# Fitting a minibinder to an SseB domain protein

The surface this binder covers is mostly loops and strands: an exposed stretch of backbone, a glycine- and proline-rich loop, and a leucine and phenylalanine just past a helix. It belongs to an SseB protein N-terminal domain-containing protein from Micromonosporaceae. Nothing here is measured; all structures and binding outcomes are computational predictions.

Target sequence: MLLIDPEWSDATDDDDTPPAEAVLGEWAEGPDGALGPFRPNPDYRPRFENSPVDPLDAVIRLAMHGDAELDQVLTMLAGSLVEMAFNGDGRPLLALSPDDRLCVLIASSPAHRRQLFAPQWREVTLADLLAALPDDADVLVNPGGPAWVRLAGDFLRTVS

Starting binder, 74 residues: SLPIEVEDDDTEEDVKRKVLKALRENGIDVEEDDIEVRKGSQRGRFTVGVLYEGIYYEFFIDDNELSLIYRVVQ

A model of the two together, with the target as the first chain:
């Protein structure tokens, strides 16, 4: 199954095969039709102003529009190396959302990281993230970006 | 959220001054040096960092609205 730049699909009035540059990657299909690991396409180019910059950005955007399920976002996150914000003292940066939820900050790529004002960033797997996540904290992914999500920490621990 | 009128040709410095005015009109007394603005990838979008009373707030500007994203607690 292909992950295709939604801006390419909207900008072209066609049902043709997308060019390689419009494909962010693909999921392998298992013998029972279940989706396997995601394989990024190194030839992907964000051709439009609103094009996703990485696969996690794309899946979050699709989920915001009802074109992907939450489990696809979680599966993508679980297979991704992302950046987590830290204070200058080496502890995770903790923030409160406007509704007073304690959160850590995650950026899916350098483009999203550069939008945020944090002293340090460290690459983390999902396992690293959960090990550093306070018990009561949620995860803000790409806050301030066009496609962002808040994921409950308890939910992430349950499905991981 | 607070209304804020950003124009296509506004620089980050132009937006900082507009944010400063909007915050002061709403009783948030900060200086220009307490505000940092970065242009987003999409037209008319910005991220805004504000240091106020020792607490760091981050906002975004989209669709001529200034909205809080989070405040740093640690």
């Amino acid at each position: 199954m292909l992950l295709i730049d939604p801006e390419w699909s909207d900008a072209t009035d066609d049902d043709d095969t997308p060019p390689a540059e419009a494909v962010l990657g693909e999921w392998a299909e298992g013998p029972d039709g279940a989706l396997g690991p995601f394989r990024p396409n190194p030839d992907y180019r964000p051709r439009f102003e609103n094009s996703p910059v990485d696969p996690l950005d794309a899946v979050i955007r699709l989920a915001m529009h009802g074109d992907a399920e939450l489990d696809q976002v979680l599966t993508m996150l679980a297979g991704s190396l992302v950046e987590m914000a830290f204070n200058g003292d080496g502890r995770p940066l903790l923030a409160l959302s406007p509704d007073d939820r304690l959160c850590v900050l995650i950026a899916s790529s350098p483009a999203h990281r550069r939008q945020l004002f944090a002293p340090q960033w460290r690459e983390v797997t999902l396992a690293d993230l959960l090990a550093a996540l306070p018990d009561d904290a949620d995860v803000l992914v790409n806050p301030g970006g066009p496609a962002w999500v808040r994921l409950a920490g308890d939910f992430l621990r349950t499905v991981s | 959220s607070l209304p804020i009128e950003v124009e296509d040709d506004d620089t980050e410095e132009d937006v900082k001054r507009k944010v400063l005015k909007a915050l002061r009109e709403n009783g948030i007394d900060v200086e220009e040096d307490d505000i940092e603005v970065r242009k987003g990838s999409q037209r008319g979008r910005f991220t805004v960092g504000v240091l106020y009373e020792g607490i760091y707030y981050e906002f975004f500007i989209d669709d001529n609205e200034l909205s809080l994203i989070y405040r740093v607690v640690q």

Each candidate is compared with the incumbent, the best design so far.

## The binder's loops and sheet face

Can Q42D be regarded as beneficial for engaging the target? Prediction: no, it is inconsequential. In a binder loop, Q42 hydrogen-bonds to target N50. Aspartate trades that bond for a salt bridge with target R61 and stays against target P146. The exchange looks even, and Q42 remains.

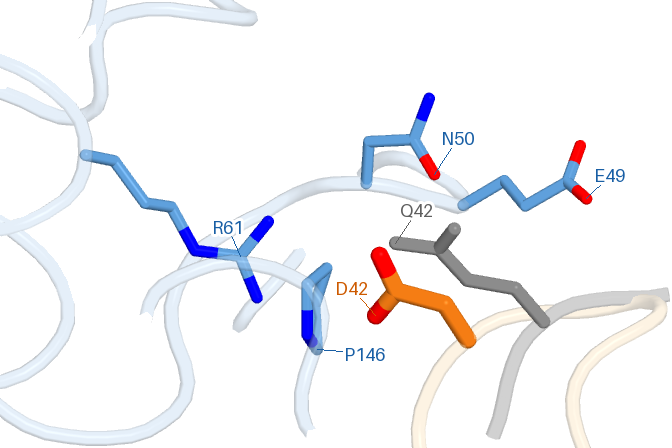
Q42D near target E49, N50, R61 and P146, with the old side chain gray, the new one orange and target residues blue. The close-ups each come from a single predicted structure, whose polar contacts are dashed; only those that persist from model to model count as bonds in the text.

Does V73F weaken the interaction? Prediction: yes, it does. In the binder's tail, V73 pairs backbone to backbone with target L94 and nestles against target L94, A95 and L96. With phenylalanine, the binder cannot be placed reliably, so there are no new contacts to read. The ring may be too bulky, and valine stays.

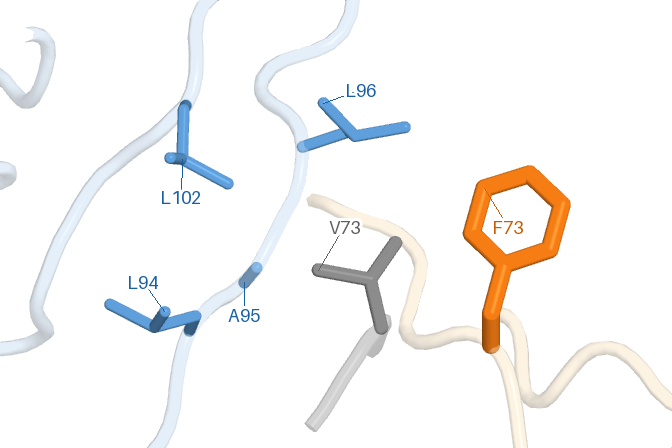
V73F with target L94, A95, L96 and L102.

Does K39L cost us anything in binding? Prediction: no, it gains binding. On the binder's first strand, K39 makes a backbone hydrogen bond to target Q115, which leucine only grazes. Nearby, binder R38 shifts its bonding from the backbone of target R114 and L116 to that of Q115. These contacts don't readily explain the gain, but K39L joins the incumbent.

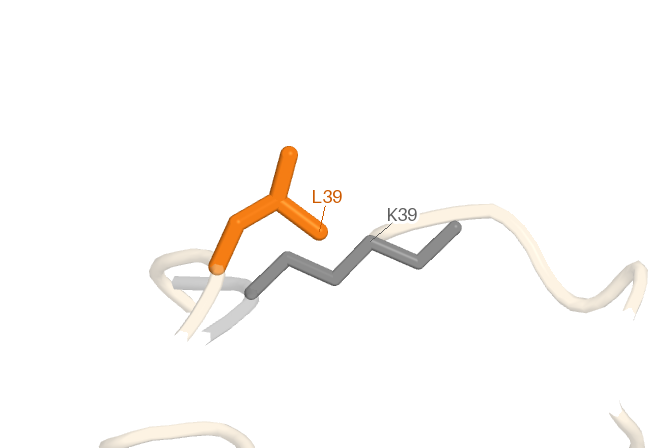
K39L, with no target residue close enough to draw.

Good or bad for binding: Y56L? Prediction: neither. On the binder's third strand, Y56 rests against target F117. Leucine hardly reaches that ring, but binder R38 picks up contact with it, which may compensate. The incumbent keeps tyrosine.

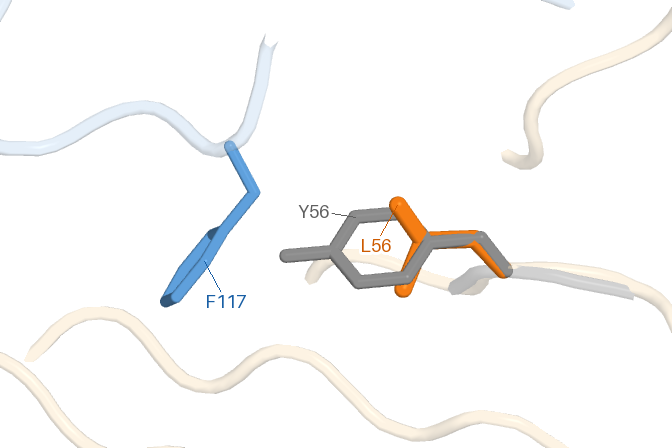
Y56L beside target F117.

Does R45Y help the binder engage its target? Prediction: no, it makes little difference. This loop arginine hydrogen-bonds to the backbone of target G144 and G145 and leans on target P146. Tyrosine merely brushes the proline, suggesting that those bonds add little, perhaps because water can replace them. R45 stays.

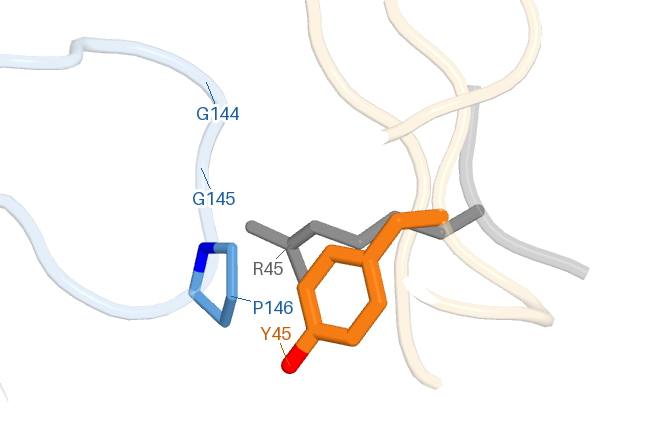
R45Y with target G144, G145 and P146.

## The binder's C-terminus

Does Q74N loosen the binder's hold? Prediction: no, the interaction tightens greatly. The terminal Q74 bonds to target N87 and L94 through its backbone. Asparagine, one methylene shorter, brings its side chain into play, bonding to target N87 and the backbone of target P92 and L94 while lying against target L93 and L94. The shorter reach probably places its amide where these partners can use it. Q74N is carried forward.

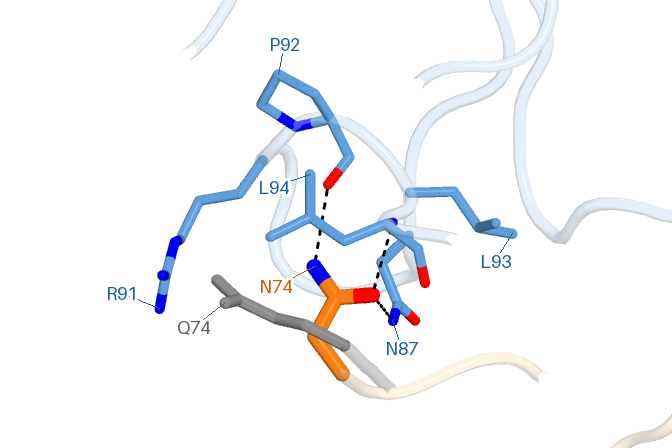
Q74N among target N87, R91, P92, L93 and L94.

## Around target F117 and the nearby loops

Is there a binding cost to E58A+F60L? Prediction: no, binding improves. Both mutations shrink side chains on the binder's third strand. E58 lies against target L116, whereas alanine just skims target F117. L60 settles onto target G144, which F60 scarcely met. Binder R38 also regains its bonds to the backbone of target R114 and L116.

Less bulk may let the sheet sit more comfortably, though neither mutation can be credited alone. Both enter the incumbent.

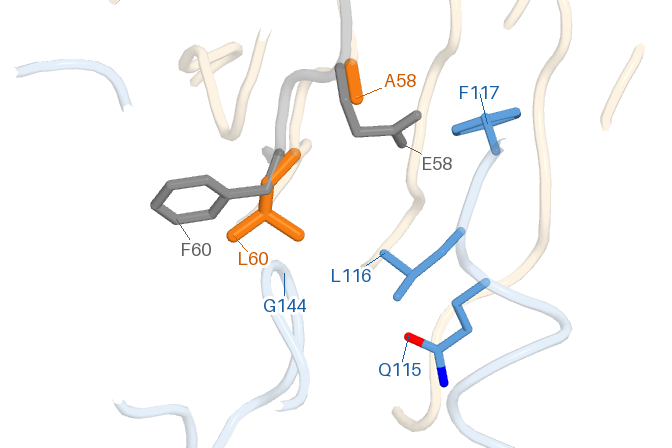
E58A+F60L with target Q115, L116, F117 and G144.

Is R43K+L60V good or bad for binding? Prediction: neither. Binder loop residue 43 bonds to target E49 through its backbone, so lysine preserves that link, and it adds some contact with E49. Valine at binder position 60 still meets target G144. These conservative swaps are not retained.

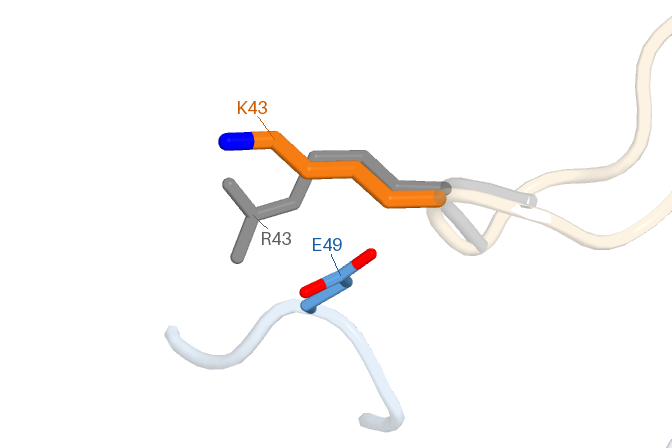
R43K beside target E49.

Can R38K be counted as a benefit? Prediction: no, it is inconsequential. Like arginine, lysine on the first strand bonds to the backbone of target R114 and L116 and lies along target Q115 and F117. Either long, positively charged donor seems to suit these carbonyls at the end of a helix. R38 remains.

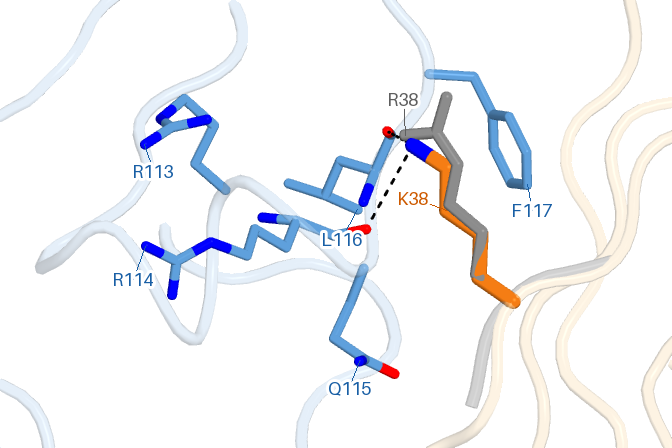
R38K with target R113, R114, Q115, L116 and F117.

Does G49H+Y70M weaken the interaction? Prediction: yes, severely. On the binder's fourth strand, Y70 fits against target A95, L105 and P143 and bonds to the backbone of target F117. Methionine keeps only the A95 and L105 contacts. On the second strand, histidine replaces a glycine that hardly meets the target, pressing against target L116 and F117 and bonding to the latter's backbone. Meanwhile, binder R38 and T47 lose their bonds to the backbone of target L116 and Q115, respectively.

Loss of the tyrosine, crowding by histidine or both could be responsible. The pair is dropped.

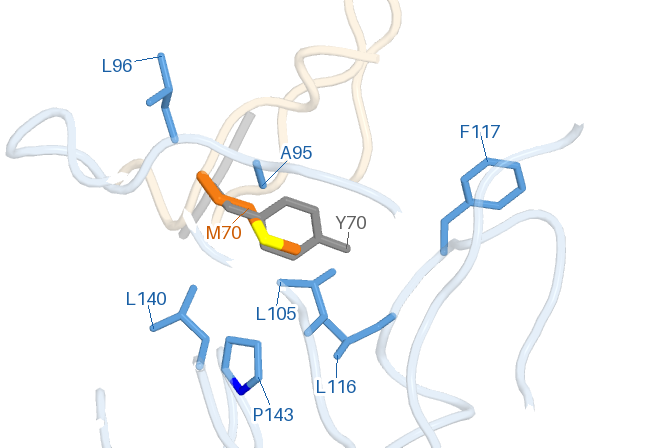
Y70M among target A95, L96, L105, L116, F117, L140 and P143.

Does A58R cost us anything? Prediction: yes, some binding is lost. Where alanine only skims target F117, arginine reaches target L116 and bonds to the backbone of target Q115. However, binder E36 and R38 both lose touch with target F117, so the new bond may come at its neighbors' expense. Alanine stays.

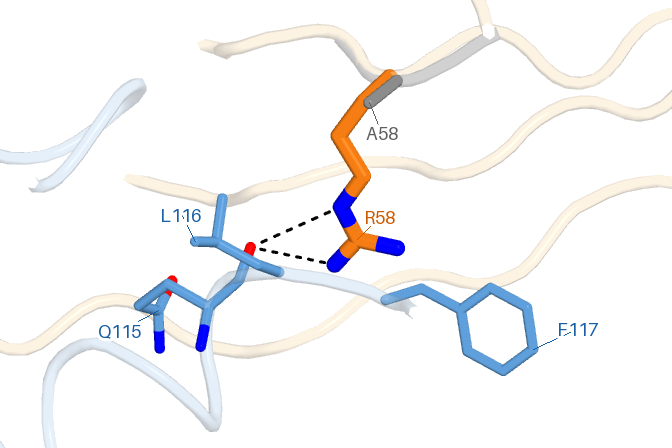
A58R with target Q115, L116 and F117.

Good or bad for binding: A58F? Prediction: bad. The ring reaches well beyond alanine, touching target L116, F117, P143 and G144. Yet binder R45, T47 and I69 lose contact with target P146, F117 and P143, respectively. Added bulk again seems to disturb the surrounding fit, and the incumbent stands.

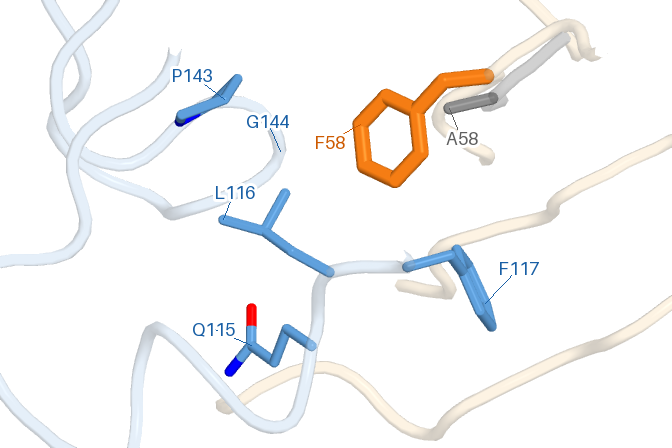
A58F with target Q115, L116, F117, P143 and G144.

Can A58I be regarded as beneficial? Prediction: no, it is detrimental. Isoleucine meets target F117 more fully than alanine does, but binder T47 no longer rests against target Q115 and F117, and binder R38 loses its bond to target R114. Charged, aromatic and branched replacements all fall short, which points to size as the problem. A58 is retained.

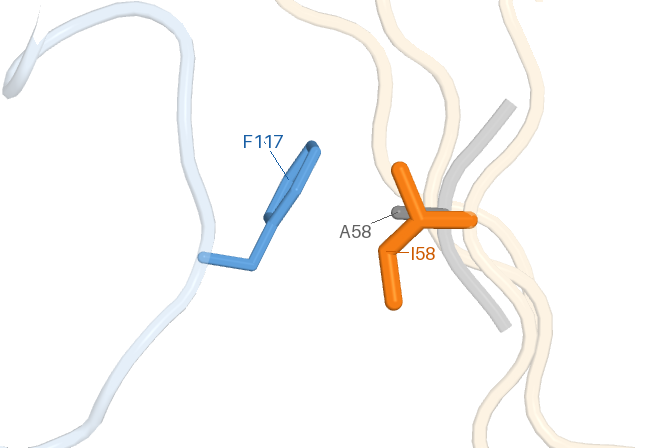
A58I beside target F117.

## The binder's outer strands, loop and helix

Does I69K weaken the interaction? Prediction: yes, binding suffers. On the fourth strand, I69 covers target P143 and G144, while lysine keeps only P143. Binder L60 shifts from target G144 to G145, and binder R45 loses its bonds to that loop. A branched hydrophobe plausibly suits this uncharged patch better than a flexible, charged chain. I69 stays.

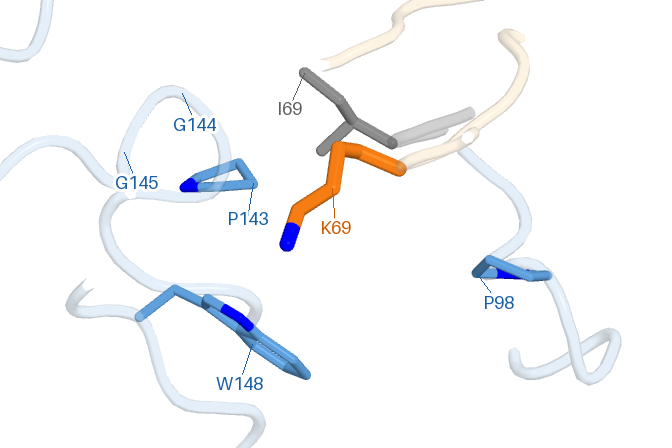
I69K with target P98, P143, G144, G145 and W148.

Do we pay anything for K16R? Prediction: no cost; binding holds. This position is on the binder's helix, where neither lysine nor arginine makes lasting contact with the target. Keeping the same charge away from the interface would be expected to change little. The incumbent keeps K16.

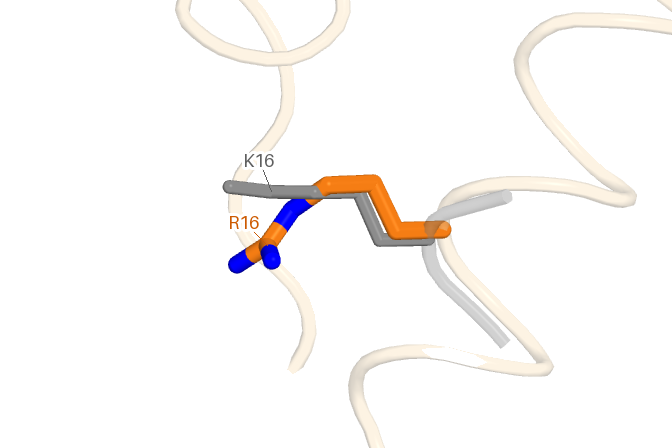
K16R, with no target residue near enough to show.

Good or bad for binding: R45T+R71M? Prediction: neither. In the binder's loop, threonine gives up arginine's contacts with target G144, G145 and P146. On the fourth strand, methionine loses the salt bridge to target D100 but still lies against target L96 and pairs with its backbone. That pairing may matter more than the charge. Neither mutation is kept.

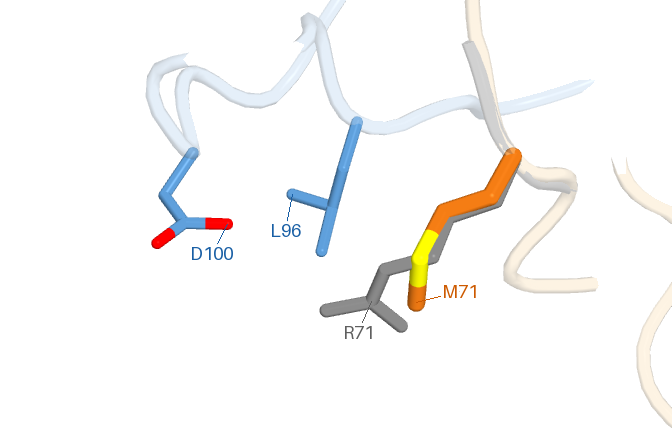
R71M with target L96 and D100.

Is L39I beneficial for engaging the target? Prediction: no, binding is essentially unchanged. Leucine only grazes target Q115, and with isoleucine the binder's backbone bonds to it. Lysine made that bond too, so it doesn't explain the ranking here. Either hydrophobe appears to serve, and L39 remains.

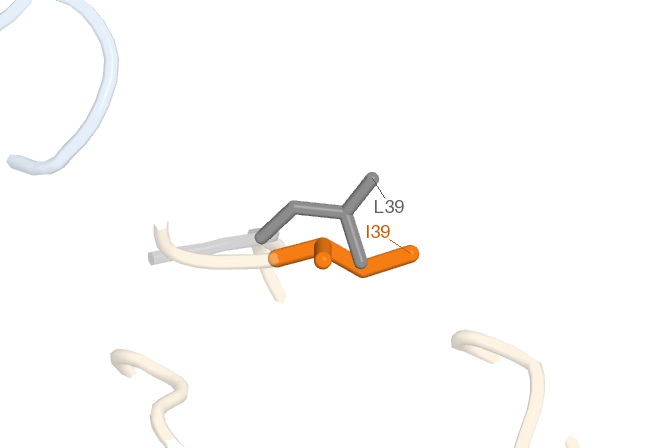
L39I, with no target residue within drawing range.

## The whole interface

The best design carries K39L+E58A+F60L+Q74N. It is predicted to bind far better than the start, and its interface is modelled with confidence.

Final sequence: SLPIEVEDDDTEEDVKRKVLKALRENGIDVEEDDIEVRLGSQRGRFTVGVLYEGIYYAFLIDDNELSLIYRVVN

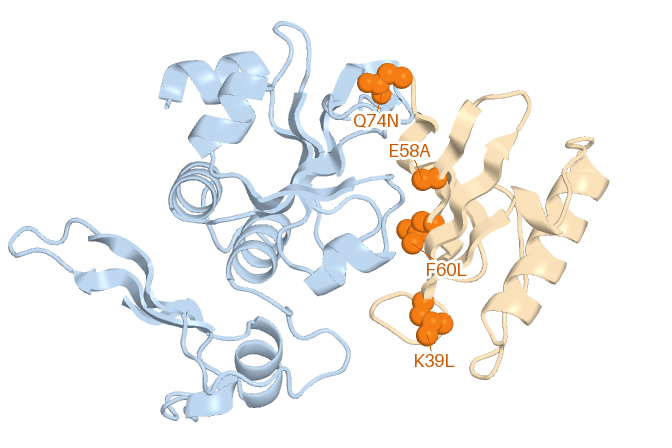
The final complex, with the target pale blue, the binder pale orange and side chains that differ from the start as orange spheres.

The predictions favor a binder whose residues 71 and 73 pair with the backbone of target L96 and L94, followed by a short amide, N74, that bonds to the backbone of target P92 and L94. Along this stretch they prefer compact valine to phenylalanine at binder position 73, and hydrophobic isoleucine to lysine at 69.

Around target F117, they favor alanine at binder position 58, leucine or valine at 60, and leucine or isoleucine over lysine at 39. Arginine or lysine at binder position 38, along with T47, supplies hydrogen bonds to the target's backbone. Binder G49 and Y70 are best kept, though they were only changed together, while loop positions 42, 43 and 45 tolerate the swaps tried. Avoid bulk at binder position 58, where each larger replacement for alanine makes contacts of its own yet lowers predicted binding.